User: The target is an HTH merR-type domain-containing protein from Candidatus Pacearchaeota.

Target sequence: MKERGHILEILKNAKVALEQNDSYELKKLSNMTIHTASISKDVDSISVAVTIYALSKIIEKDQYKNKKEWPDFIKNAKIFLEKAIANLEKDDVELFRRELTKIRNQVNSLSGDIKTFFEEVFRKAMLNKAKMMYEHGISAEETASVLGISQWELIDYFGKAGSVTKYDKTTEIEARVKYARKIFS

Starting minibinder: QSKEERLEELVFELAEAMFENPNEENEDIIDIAQLAIQLAINALENGDDEEDFEFLIQLLEFFIEEMSQ

The two are predicted to dock like this:
């Protein structure tokens, strides 16, 4: 880890900002970290930047402070941040990364289901690709083949397109994702 | 092109890159990229500020580059 000293300084400042409930300072630290990380291409610096940014957005929004989970979230985030600092000071990079992962898991638990967001993004990406292929005269059969889904799944997908914006717990969406993954493997 | 439009393009571009690169074995990179997409979607839906968009653009560009190697 080439950026160890910088990461350690950022994390210590983030711990203080978190203790002070200071979302502005957390966001500032994340911006400093992403700038340095973009130059160095250091994945650990990116991990720190994303984690601190996520904390800043959770603290910025009043809606999370009203949840039952809030006292435990704040307590755990501080504990995991302290442990990340301590492990990095001991040059235990693997345990440091593990503590950052715990913080990200706390964010996901509090802020919603990341799986649901991925399903929506994946659906939009598939729809856009299908629209481009259709506009270039590619048949539904050929489009489904290129996208790694059945023609039936493609037709169903277009039938739900347009202004549909809510998540549906559908076996069809899960089946399409599994099928696409199998084709690409 | 606005930063909001750029970020929206990058969300789809990264999702597509992750879909086309299913053999990425670094679970930390995958987990962080997933969170980055979630944060970007939230920023687009909430109409967050230009500083948020600039951060997220840099972040998604990093992961798109990582998935391309």

All structures and binding outcomes here are computed, not measured.

What does A33E/D48N do to the binder?

Expert: It is expected to hurt badly. Position 33 makes no lasting contact either way. D48 forms salt bridges with target K57 and K61, whereas neutral N48 only grazes target Y53 and K57, so the lost charge is the likelier cause.

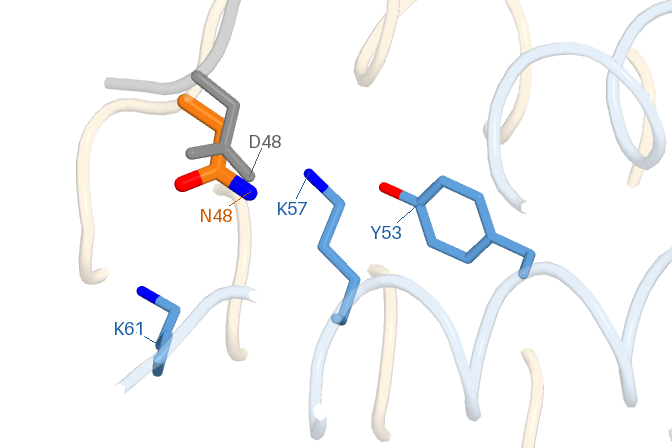
D48N near target Y53, K57 and K61, with old side chains gray, new ones orange and the target blue. Each close-up shows one of several predicted models, with close polar atoms joined by dashes; the description keeps to bonds found in a majority of the models.

User: What about I32M/F55W?

Expert: This is a far poorer predicted binder, with no reliable placement. I32 originally rests against target S47, V50 and R104, and F55 against target S30, N31, I34, A49 and Y53. Tryptophan may be too bulky there, though methionine could share the blame.

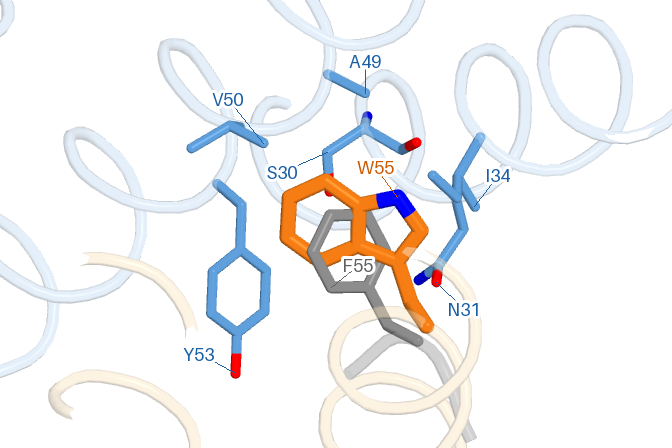
F55W overlaid on the earlier pose, near target I34 and Y53.

User: And F12L/F19I?

Expert: The pair is predicted to destabilize the complex severely, leaving its arrangement uncertain. F12 covers target K124 and A125, and F19 meets target F122. Smaller aliphatic groups may not replace those broad rings.

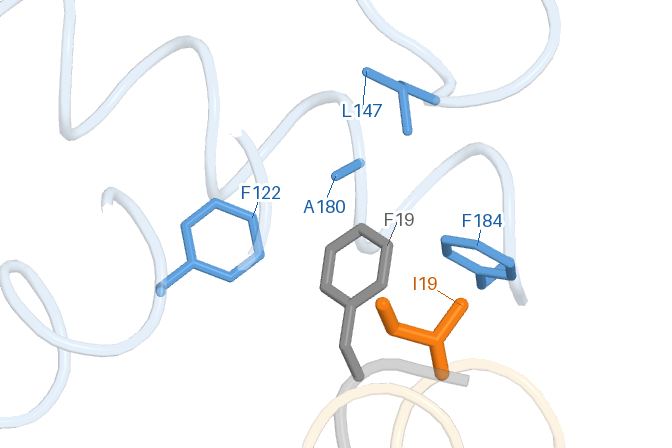
F19I overlaid on the earlier pose, near target F122 and F184.

User: How does E16T/L39F/E51Q/L56A fare?

Expert: It is predicted to be very harmful, and no dependable pose emerges. Originally, E16 skims target K129, E51 hydrogen-bonds to target N31, and both leucines touch target Y53. Enlarging one leucine while shrinking the other could spoil that fit, but no substitution is isolated.

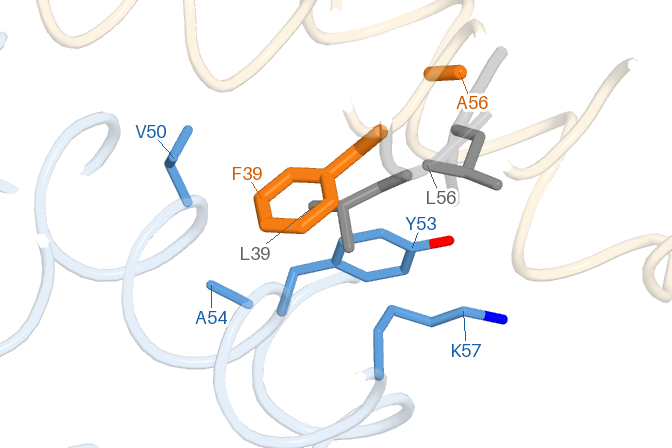
L39F/L56A near target Y53 and A54.

User: What happens with E45K/E66R?

Expert: This is expected to help, and it becomes the working design. Neither glutamate has a persistent contact, while K45 brushes target F117 and R66 brushes target V43. Such faint contacts don't explain the gain.

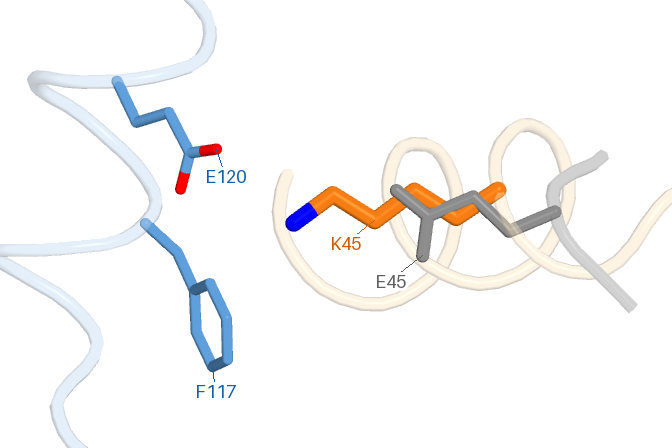
E45K near target F117 and E120.

User: What does F12D/N46E/D48E/R66F do on that background?

Expert: It is expected to hurt greatly, and the binder has no credible placement. N46 and R66 have only marginal contacts to lose, and E48 retains the charge that pairs D48 with target K57. Replacing the F12 ring beside target K124 and A125 with a small acid is a plausible culprit.

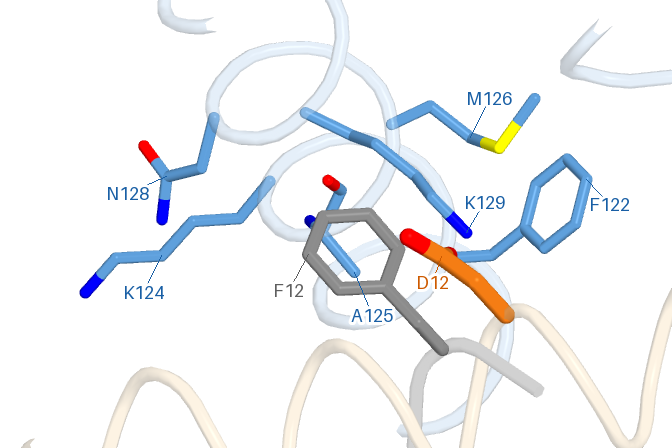
F12D overlaid on the earlier pose, near target K124 and A125.

User: What about F12Q/L35F?

Expert: It is a much poorer predicted binder, and sits differently. F35 keeps leucine's contacts with target V50 and R104 and adds A54, V107 and N108. Polar Q12, however, only skims the target around A125, suggesting that losing F12 outweighs those additions.

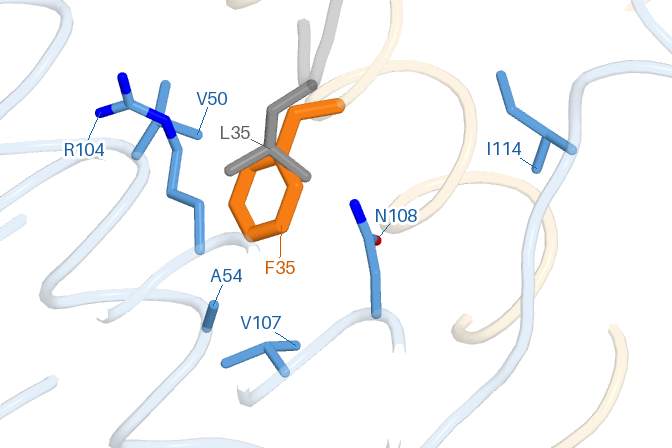
L35F near target V50, R104 and V107.

User: And Q38M/N42Q?

Expert: This step is predicted to stabilize the complex and is carried forward. M38 gives up glutamine's hydrogen bond to target S111 but stays against target I114 and F117, greasy neighbors that may suit methionine better. Q42 gains a faint contact with target Y64 and could also contribute.

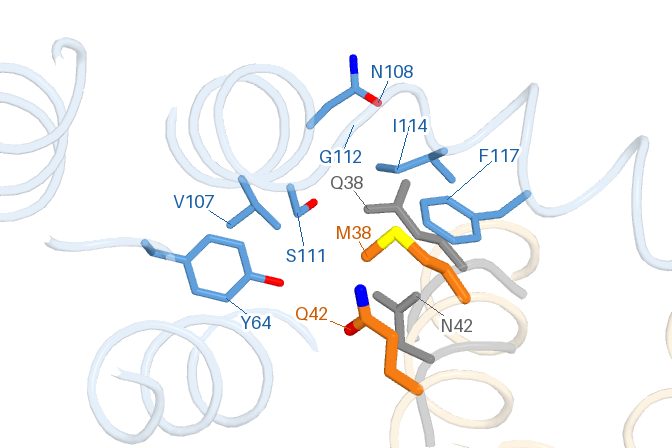
Q38M/N42Q near target Y64, I114 and F117.

User: How does P22E/L35F/I37L/N46D compare?

Expert: It is a better predicted binder and the new working design. As the binder repositions, F35 again reaches target A54, V107 and N108, and residue 37 moves from target F118 to I183 and F184. D46 turns a glancing contact with target K61 into a salt bridge and hydrogen-bonds to target Q63. Position 22 stays uninvolved. Credit can't be divided, but F35's presence here points to F12Q as the earlier problem.

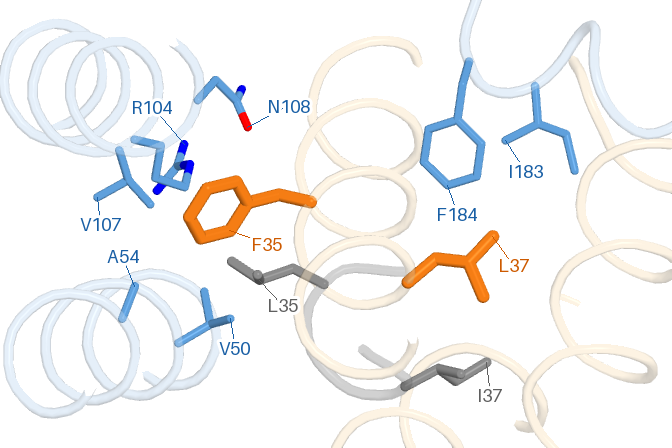
L35F/I37L near target V50, R104, I183 and F184.

User: What about E9P/D52L?

Expert: This is predicted to be highly harmful, with no trustworthy pose. D52 bridges target K27 and K57 and hydrogen-bonds to target Y53, and leucine can do neither. E9 hardly reaches the target, but proline could disrupt the first helix.

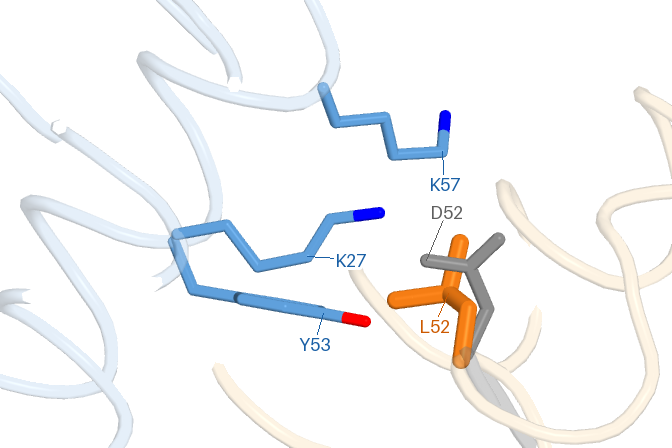
D52L near target K27, Y53 and K57.

User: And F35Y/L44R?

Expert: The pair is predicted to destabilize the complex greatly, leaving the placement unresolved. Tyrosine adds a hydroxyl where F35 meets target V50, A54 and V107, and arginine brings charge where L44 meets target V121. Either could suit those nonpolar surfaces poorly.

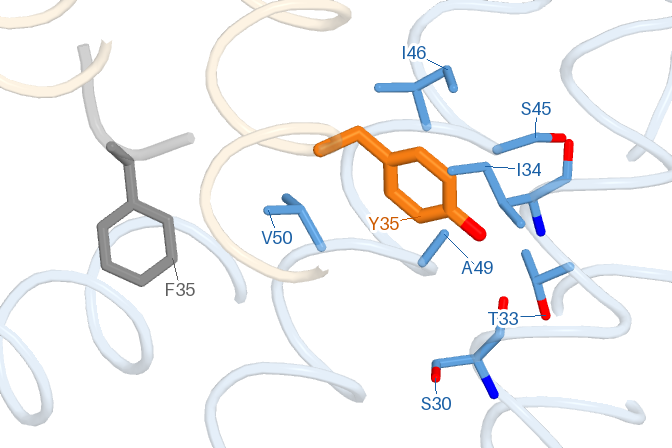
F35Y overlaid on the earlier pose, near target I34, I46 and V50.

User: What does F55L/F62W do?

Expert: It is predicted to be harmless but no improvement, so it isn't kept. L55 retains target N31, I34 and Y53 but loses S30 and A49. W62 keeps target K41, V43 and I46, adding D42 and a hydrogen bond to the A37 backbone. The changes may offset each other.

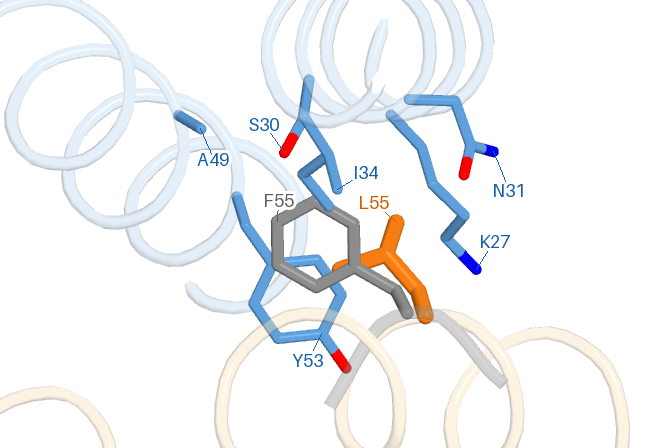
F55L near target N31, I34 and Y53.

User: How about I41L/D52E?

Expert: It is expected to hurt substantially. L41 keeps target I114, F117 and F118 and adds V121 and F184. E52 preserves both salt bridges but loses the hydrogen bond to target Y53, and binder F19 leaves target A180 and I183. Exact shape may matter, though the contacts don't fully explain so large a drop.

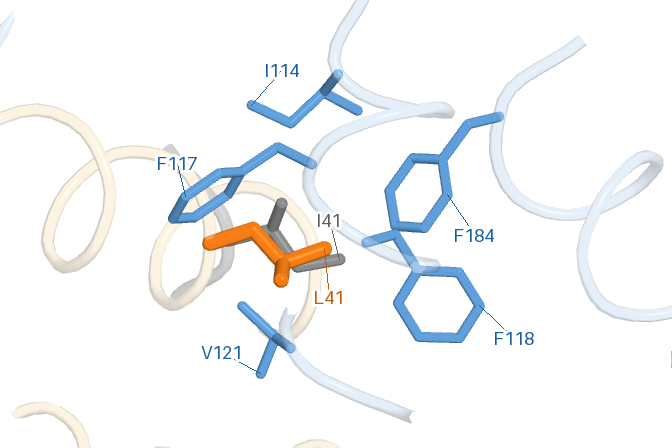
I41L near target I114, F117 and F118.

User: And Q34K/E65N?

Expert: Predicted binding is about the same, and the working design stands. K34 loses glutamine's hydrogen bond to the target I183 backbone and only grazes target F184. N65 loses the salt bridge to target K41. Both interactions appear dispensable.

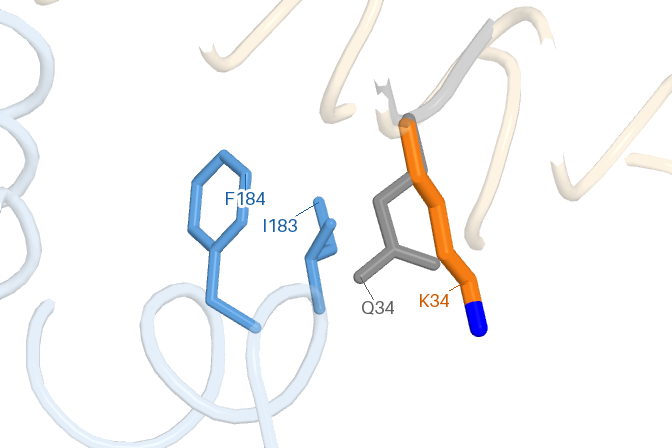
Q34K near target I183 and F184.

User: What happens with F35V/I41P?

Expert: This is a far poorer predicted binder. Of the ring's partners, V35 keeps only target V50 and R104. P41 retains target F117 but loses I114 and F118. Both shrink the hydrophobic interface, and proline probably distorts the second helix too.

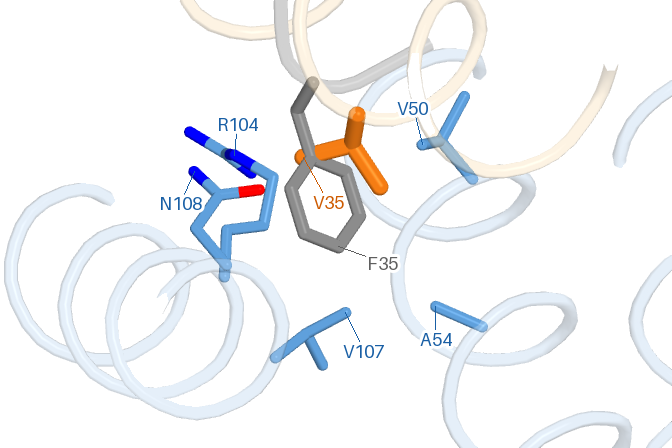
F35V near target V50, R104 and V107.

User: What about E16S/I29M?

Expert: It is predicted to be neutral and is not adopted. S16 gives up the salt bridge to target R176, while M29 makes fuller contact with target V43 than isoleucine does. The effects may be small or may cancel.

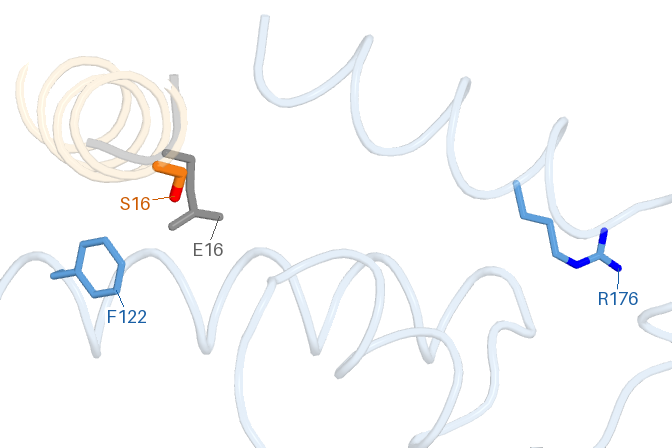
E16S near target F122 and R176.

User: And E9Y/F12E?

Expert: It is expected to hurt considerably. Y9 loses a faint contact with target A125. In the working design, F12 lies against target F122, A125, M126 and K129, and E12 trades them all for a salt bridge with target K124. That seems poor compensation for a buried ring.

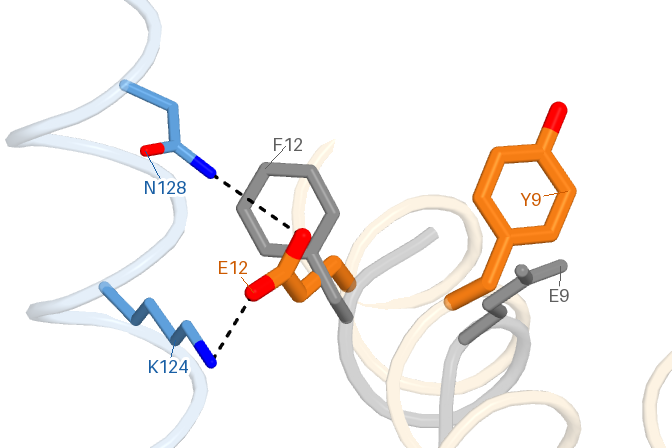
E9Y/F12E near target K124 and N128, with the old binder overlaid on the new pose.

User: How does I29L/D46Y/F62D/E65D fare?

Expert: It is predicted to be harmful. Y46 loses the links to target K61 and Q63, and L29 slips from a faint contact with target V43. D62 also loses V43, though it joins D65 in pairing with target K41. Losing D46 or the F62 ring plausibly accounts for the decline.

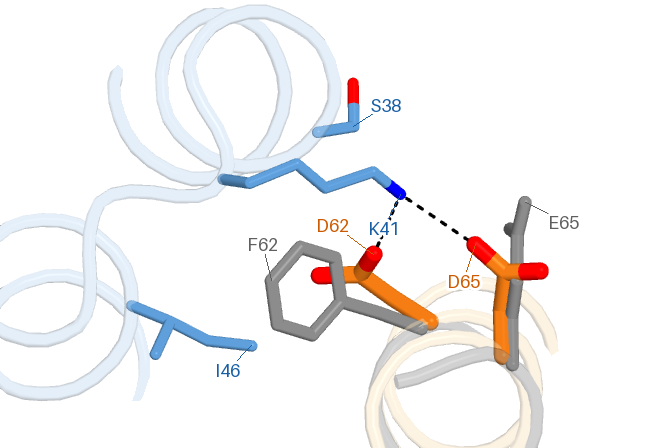
F62D/E65D near target S38, K41 and I46, with the old binder overlaid on the new pose.

User: Which design is best overall, and what does this target want?

Expert: The best combines E45K/E66R, Q38M/N42Q and P22E/L35F/I37L/N46D. It is a far better predicted binder than the start, with a confidently modelled interface.

Final sequence: QSKEERLEELVFELAEAMFENENEENEDIIDIAQFALMLAIQALKDGDDEEDFEFLIQLLEFFIERMSQ

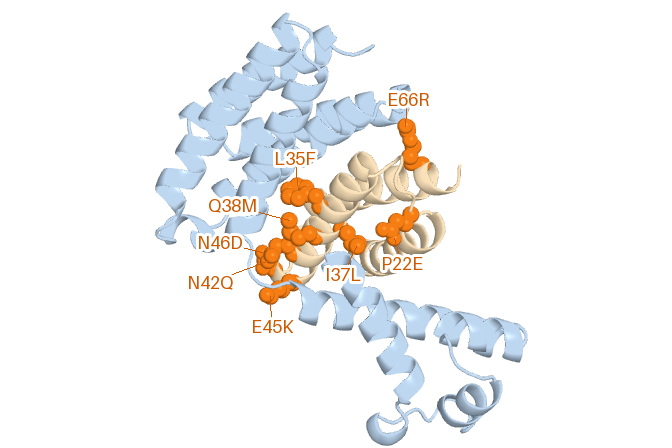
The final complex, with target pale blue, binder pale orange and substituted side chains as orange spheres.

The predictions favor hydrophobic contacts from all three helices, although every step combines substitutions, so individual roles are inferred. Binder F12 has the strongest case: it covers target F122, A125 and M126, and every variant replacing it fares much worse. The second helix favors F35 against target V50, A54 and V107, M38 and I41 by target I114, L37 by target I183 and F184, and L44 on target V121. The third needs sizable nonpolar groups at 55 and 62, facing target I34, Y53 and I46, with leucine and tryptophan tolerated there as a pair.

The predictions also favor aspartates at binder positions 46, 48 and 52, facing target K27, K57 and K61, whereas the salt bridges from binder E16 and E65 seem optional. They argue against prolines within helices, polar or charged groups at binder 12, 35 and 44, and assuming that a similar side chain will fit equally well.